# Fitting a minibinder to a TraR/DksA family regulator

We start with a 93-residue minibinder built around two helices. Its target is a TraR/DksA family transcriptional regulator from Microbacteriaceae, and at the outset the prediction finds no reliable way to seat one on the other. None of these binders has been made or tested; the structures and binding effects are all computed.

Here is the target: MIDSAPLHRARAEAEADIRELTAAMESLRTTRESSSDDDEHDPEGPTLSSEWSRIRGLLTAAENRLADAEAAWARVADGTYGTCLRCGSAIPPGRLEVRPTAAYCVACASLR

And here is the starting binder: QPPSSSSSRLERIEYMILLIIDTIEDIIEDLRAVAAAAAAAGLLRGLRDGGRDPPHDTTHHDILNKIIQKILKRIKEKIIKLIKKFIKLLKKL

Computed backbone of the complex, before any changes:
């Protein structure tokens, strides 16, 4: 009854992003080990640390998207998908088309 | 509970405006992710090392560029969906 293709896509995209970002972090770690330098004044030193922090942020965001997809699947399984977790109102179908993992209606989502 | 067909025209318009705003906010988060990936992959490298790649490999830069393209495609899809919903609203008014 529920079109599950958007949830499958959301989960698959998050999983692929996690794999790719994990590979990017490993590549950056390997570059740091191979680029071991003896110059304390290397102006590019903070650049690699900045790249690490940015990739870590992207990875965290992808992990959160996966968690949201898994939670949305759990709501499909228990029959509450499409119901706002805060107020119990129906989540608009248009919102679910754009955000398949939405747990809240628009009003409750804005109360952050 | 699904929208009632007895809802006033103004209530339906307000509801659709809120959905549009929510979609725009979601797109803004995707844009922030693109900016972060771009800073990590290419722009920072060009500013710091004069465009010279690290001496080993560029695998993490290639991966980040692919992530950027995927996010841009998601943004395009969201915009297209938003336009289609807006057109449906106009036809119902």
């Amino acid at each position: 009854m529920i079109d599950s293709a958007p949830l499958h896509r959301a989960r698959a995209e998050a999983e692929a992003d996690i794999r790719e970002l994990t590979a990017a972090m490993e590549s950056l770690r390997t570059t740091r080990e191979s680029s071991s330098d003896d110059d304390e004044h290397d102006p590019e030193g903070p650049t690699l640390s900045s790249e690490w922090s940015r990739i870590r942020g992207l990875l965290t965001a992808a992990e959160n998207r996966l968690a949201d997809a898994e939670a949305a699947w759990a709501r499909v399984a228990d029959g509450t998908y499409g119901t706002c977790l805060r107020c119990g109102s129906a989540i608009p179908p248009g919102r679910l088309e754009v955000r398949p993992t939405a747990a809240y209606c628009v009003a409750c989502a804005s109360l952050r | 509970q699904p929208p009632s067909s007895s809802s006033s025209r103004l209530e339906r318009i307000e509801y659709m405006i809120l959905l549009i705003i929510d979609t725009i906010e979601d797109i803004i988060e995707d844009l922030r992710a693109v900016a972060a990936a771009a800073a990590a992959a290419g722009l920072l490298r060009g500013l710091r090392d004069g465009g010279r790649d690290p001496p080993h490999d560029t695998t993490h830069h290639d991966i980040l560029n692919k992530i950027i393209q995927k996010i841009l495609k998601r943004i395009k899809e969201k915009i297209i969906k938003l336009i289609k919903k807006f057109i449906k609203l106009l036809k119902k008014l």

Each variant makes its changes to the best binder so far, which we call the parent sequence.

## 1. I67V+K70R

Both changes lie in helix 2, trimming an isoleucine and exchanging one positive side chain for another. With no settled pose, neither old residue has a known partner. Under this variant, interaction with the target is predicted to be about the same. The binder still has no clear placement, and we keep the starting sequence.

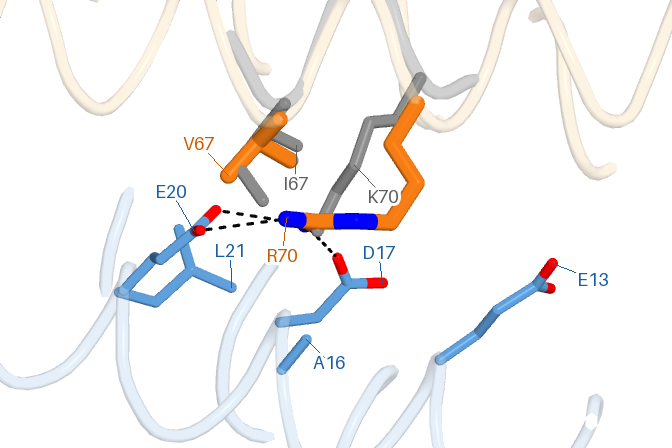
I67V+K70R near target E13, A16, D17, E20 and L21, with old side chains gray, new ones orange and target residues blue. Throughout, dashed lines are the polar contacts of just the one model drawn; the text goes by what most predictions agree on, which may be fewer bonds.

## 2. Q1Y+I67R

Next, the first residue becomes aromatic and I67 in helix 2 becomes positively charged, again with no old contacts to go on. This binder is a weaker predicted hit than the parent sequence. It also lacks a dependable pose, so contacts cannot tell us why.

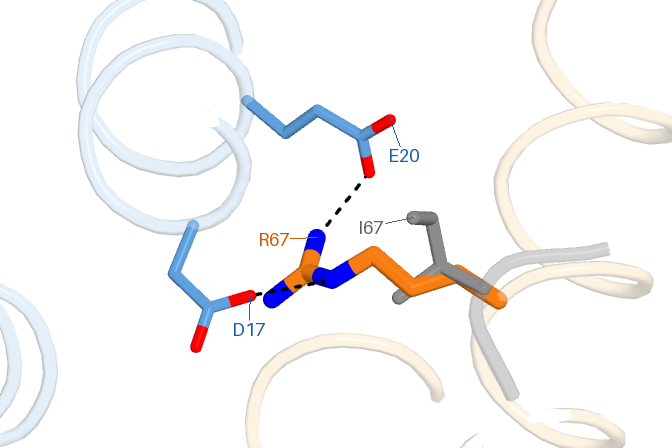
I67R near target D17 and E20, with the old binder laid onto the new pose.

## 3. D22L+L43D

In helix 1, an aspartate and a leucine trade places, neither with an assigned partner. We try the pair, and modelled binding rises sharply. A definite pose appears: L22 rests against target R95, V106 and A109, while D43 forms a salt bridge with target R54.

Leucine plausibly suits that largely nonpolar patch, including the arginine's hydrocarbon stem, and aspartate complements a positive charge. This variant cannot divide the credit. Both changes enter the parent sequence.

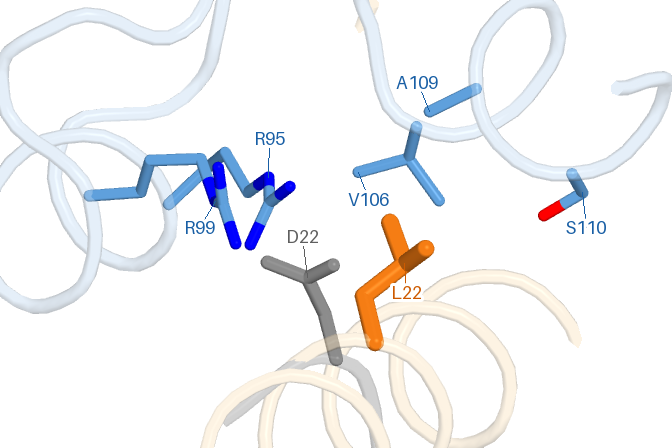
D22L with target R95, R99, V106, A109 and S110.

## 4. K66R+K70L

In helix 2, K66 only grazes target E20, while K70 makes salt bridges with target D17 and E20. The sequence containing K66R+K70L is predicted to bind far more loosely, and its placement becomes uncertain. Leucine cannot pair with those acids, which is the likeliest cause, although the two changes are not separated here.

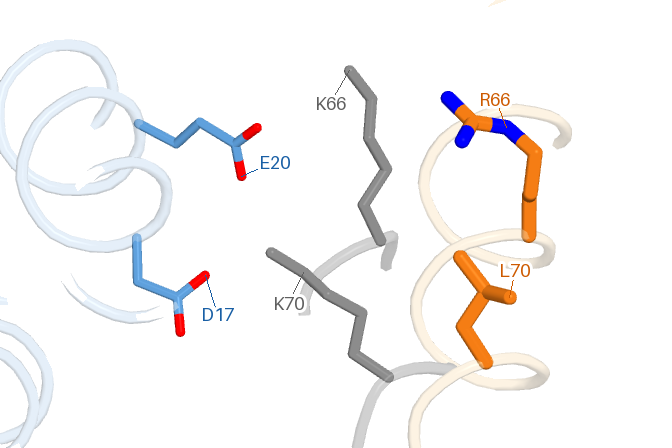
K66R+K70L near target D17 and E20, with the variant laid onto the earlier design's pose.

## 5. I63L+K70Y

On the same helix, I63 lies against target E20 and A24, close to the salt bridges made by K70. Relative to the parent sequence, computed binding for I63L+K70Y deteriorates badly, and again no clear pose remains. Two different uncharged replacements at position 70 now accompany the same collapse, suggesting that its charge helps hold the binder in place.

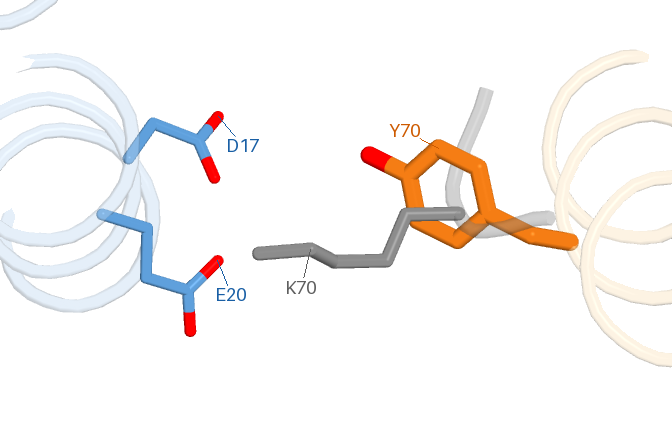
K70Y near target D17 and E20, with the variant laid onto the earlier design's pose.

## 6. I63D+L64I

These are neighbours in helix 2: I63 meets target E20 and A24, and L64 meets target I55. The predicted binding call is a loss. D63 finds no lasting partner, while I64 touches target E51, R54 and I55. The binder shifts, gaining hydrogen bonds to target E51 and R54 but losing the salt bridge from its E29 to target R99. An acid at 63 may be repelled by target E20, though either change could contribute.

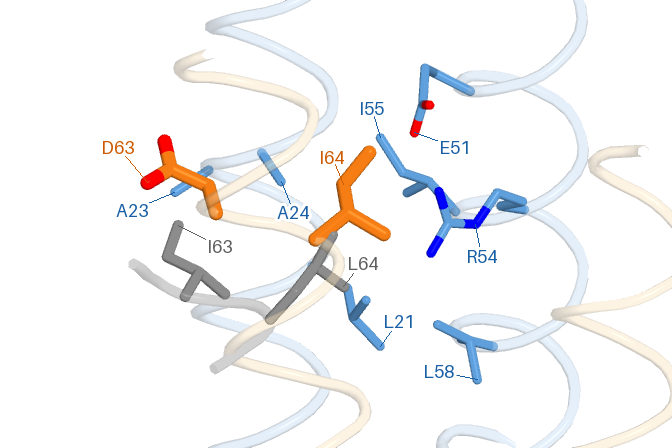
I63D+L64I with target L21, A23, A24, E51, R54, I55 and L58.

## 7. Y15M+L19Y

Back in helix 1, Y15 leans on target V106, and L19 on target G94 and R95. Under this variant, interaction is expected to be disfavoured. M15 makes no consistent contact, and Y19 meets target G94, E97 and V98. Binder L22 also leaves target V106 and A109 for V98. Losing one ring and adding another seems to disturb the fit around that nonpolar patch.

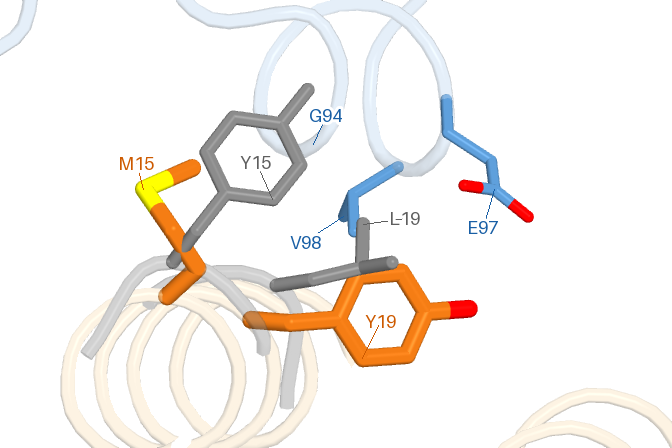
Y15M+L19Y near target G94, E97 and V98, with the old binder laid onto the new pose.

## 8. T59Y+K66R

Both of these helix 2 residues make only glancing contact, T59 with target S27 and K66 with target E20. The binder with T59Y+K66R is a stronger predicted hit than the parent sequence. Y59 now sits against target S27, and R66 forms a salt bridge with target E20. Longer reach probably helps, though we cannot apportion the gain. We carry both forward, and K70L looks all the more responsible for the loss in variant 4.

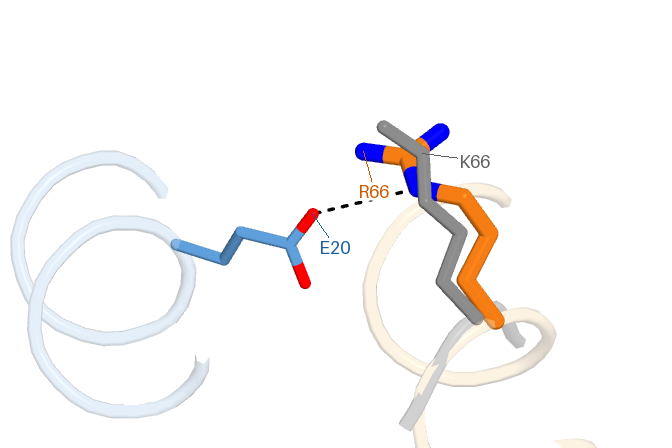
K66R with target E20.

## 9. L19F+D57H

L19 in helix 1 currently touches target G94, R95 and V106; D57 in helix 2 has no regular partner. We try L19F+D57H, and binding drops steeply in the model. F19 moves over to target E97 and V98, while H57 just brushes target T31. The pose shifts, and binder Y15 loses target P92 and V106. As in variant 7, a ring at 19 may be too bulky for the place leucine occupies.

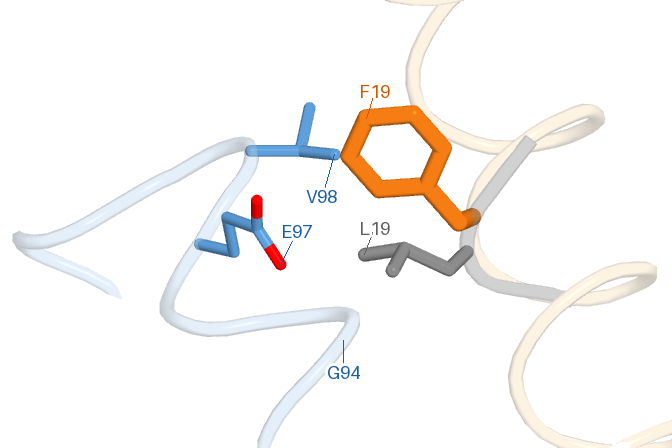
L19F near target G94, E97 and V98, with the old binder laid onto the new pose.

## 10. H60R+K70R

In helix 2, H60 rests on target S27 and L28, and K70 pairs with target D17 and E20. The sequence containing both arginines is predicted to bind more tightly. R60 keeps those partners, reaches target A24, and hydrogen-bonds to target T31 and to both the side chain and backbone of S27. R70 retains the salt bridges and adds contact with target E13.

Arginine's length and hydrogen-bond donors may help at either site. K70R brought no evident gain in variant 1, but that binder had no settled pose. Both changes join the parent sequence.

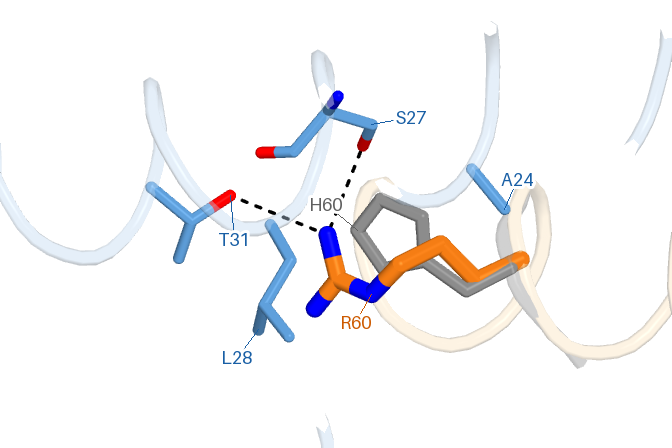
H60R with target A24, S27, L28 and T31.

## 11. L18K+A39G

Along helix 1, L18 contacts target V106 and A39 contacts target R54. Relative to the parent sequence, predicted binding deteriorates. K18 still reaches target V106, but G39 scarcely meets target R54, and binder L22 loses target R95. A charge beside a nonpolar valine could be costly, as could glycine's flexibility; this pair cannot distinguish them.

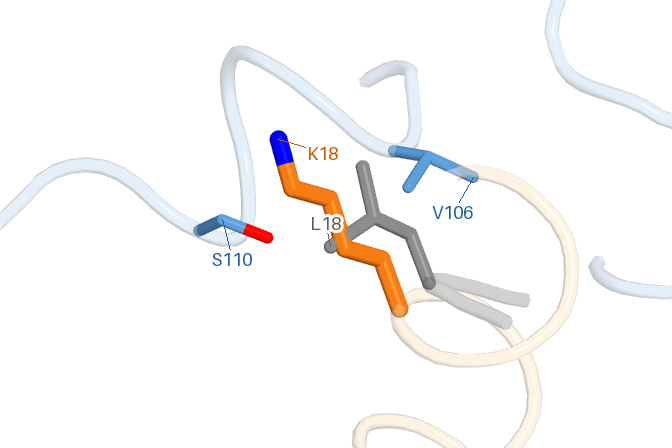
L18K with target V106 and S110.

## 12. A37G+K78L

A37 in helix 1 sits against target L58, and K78 in helix 2 lies along target V98. The computed binding call is a large loss. G37 only skims target R54 and L58, and L78 hardly reaches target V98. Elsewhere, binder D57 comes close to the like-charged target E51. Both replacements shorten a contacting side chain, and glycine may loosen the helix, so either could be responsible.

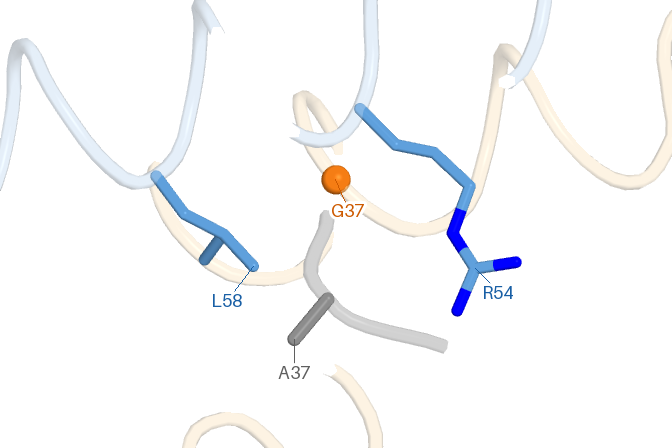
A37G with target R54 and L58.

## 13. R60M+I63L

In helix 2, R60 hydrogen-bonds to target S27 and T31, while I63 covers target E20, A23 and A24. Under this variant, interaction is predicted to be disfavoured. M60 preserves the packing against target A24, S27 and L28 but loses the hydrogen bonds, and L63 loses target A24. The missing bonds are a plausible cause, although I63L has now appeared in two poorer variants.

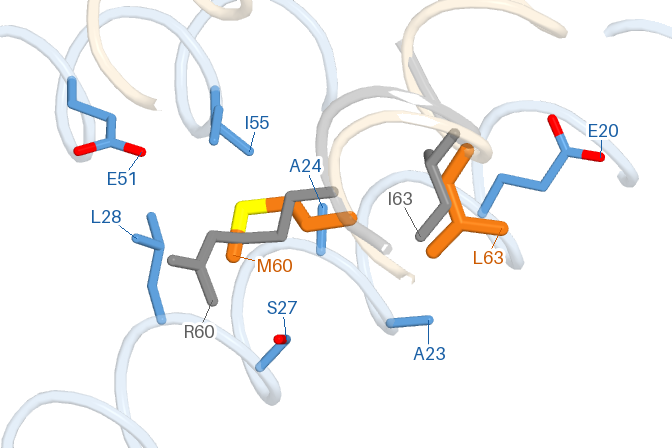
R60M+I63L with target E20, A23, A24, S27, L28, E51 and I55.

## 14. T23I+R74E

T23 in helix 1 touches target V98. R74 in helix 2 pairs with target E13, while also lying near the positive target R65. The binder with T23I+R74E is a weaker hit in the prediction. I23 contacts target R95 and V98, but E74 now faces target E13, acid against acid, and the pose shifts. Turning a salt bridge into a repulsion is the likelier explanation.

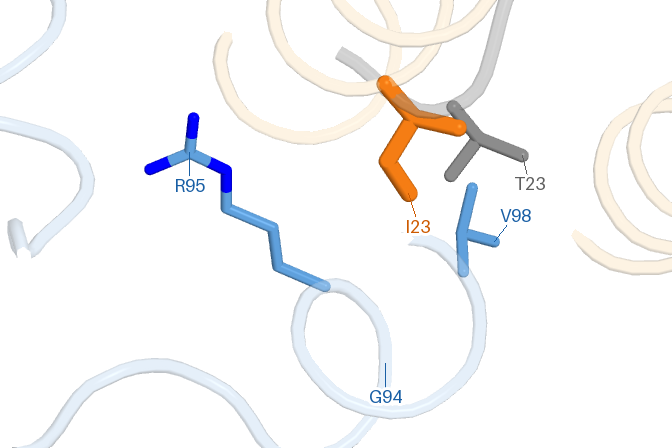
T23I with target G94, R95 and V98.

## 15. Q1N+D43L

Q1, in the opening loop, lightly brushes target S89 and C105. D43 in helix 1 hydrogen-bonds to target S50, touches target E51 and forms a salt bridge with target R54. We try Q1N+D43L, and modelled binding holds roughly steady.

Neither new residue keeps a stable contact, so the aspartate's interactions appear dispensable here. Because this undoes half of variant 3, it points to D22L as the main source of that gain. The parent sequence stays as it is.

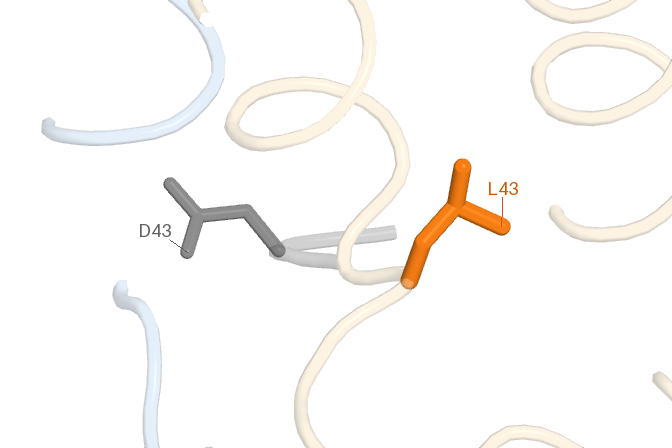
D43L, with the old binder laid onto the new pose and no target residue near enough to draw.

## 16. A39G+K81L

A39 in helix 1 meets target R54. K81 in helix 2 lies across target E97 and V98 and hydrogen-bonds to the backbone of that glutamate. The sequence containing A39G+K81L is expected to bind about as tightly as before, and it is not adopted.

L81 keeps the packing without the hydrogen bond, and G39 has little contact with target R54. New contacts from binder P2 and L47 may compensate. Since A39G is tolerated here, L18K becomes the stronger suspect in variant 11.

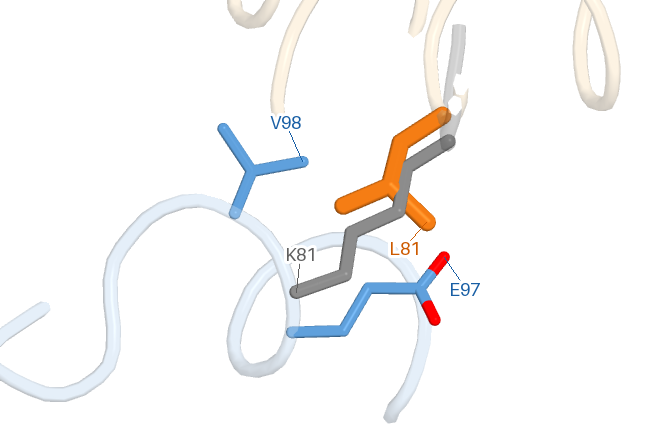
K81L with target E97 and V98.

## 17. L19Y+L44A

In helix 1, L19 rests against target G94 and R95, and L44 against target E51. Relative to the parent sequence, computed binding deteriorates. Y19 moves to target E97 and V98, and A44 nearly loses target E51. The pose shifts, pulling binder Y15 and L22 off target V106. Every variant with a ring at 19 has now disturbed this patch, which suggests a poor fit, although each carried a second change.

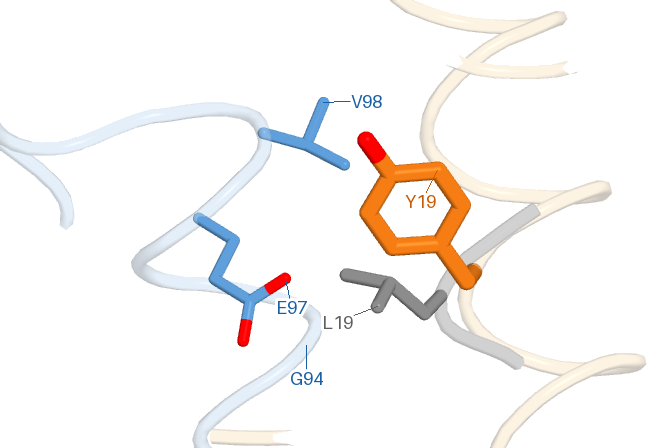
L19Y near target G94, E97 and V98, with the old binder laid onto the new pose.

## 18. R52Q+L64F

R52 sits in a loop with no persistent target contact, and L64 in helix 2 just reaches target L21 and L58. The predicted binding call is essentially no change. Q52 remains unengaged, while F64 settles against target I55. The ring apparently fits without adding much, and we keep the parent sequence.

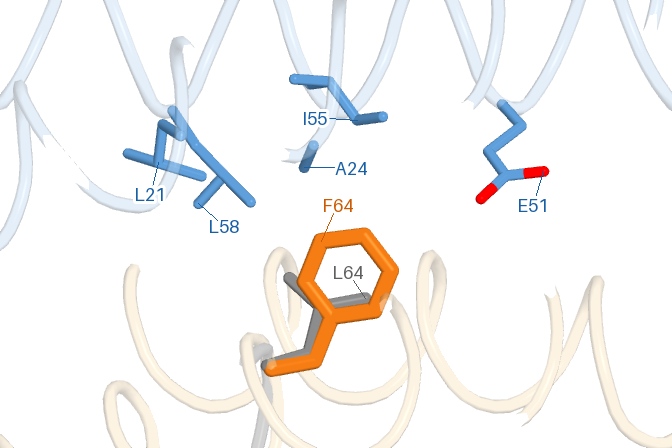
L64F with target L21, A24, E51, I55 and L58.

## What this target wants from a binder

The best design is variant 10, which carries D22L+L43D+T59Y+H60R+K66R+K70R relative to the start. Its predicted binding is far better, and its interface is modelled with confidence.

Here is its sequence: QPPSSSSSRLERIEYMILLIILTIEDIIEDLRAVAAAAAAAGDLRGLRDGGRDPPHDTYRHDILNRIIQRILKRIKEKIIKLIKKFIKLLKKL

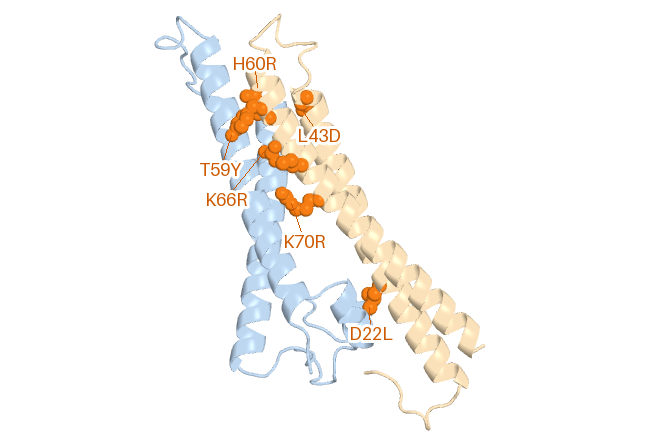
The whole final complex, with the target pale blue, the binder pale orange and side chains that differ from the start as orange spheres.

Because changes came in pairs, single-position preferences are inferences. On helix 1, the predictions favour a nonpolar cluster of Y15, L18, L19 and especially L22 against target P92, G94, R95, V106 and A109. Beside it, binder D26 and E29 pair with target R99.

On helix 2, they favour positive side chains at 66, 70 and 74, facing the acidic stripe of target E20, D17 and E13. They also favour isoleucine at 63, tyrosine at 59, and a long hydrogen-bond donor at 60 for target S27 and T31. Positions 39, 43, 64 and 81 appear more forgiving.

The predictions argue against rings at 19, lysine at 18, acids at 22, 63 or 74, and shortening 37 and 78 together. Above all, they favour keeping leucine at 22 and a positive charge at 70.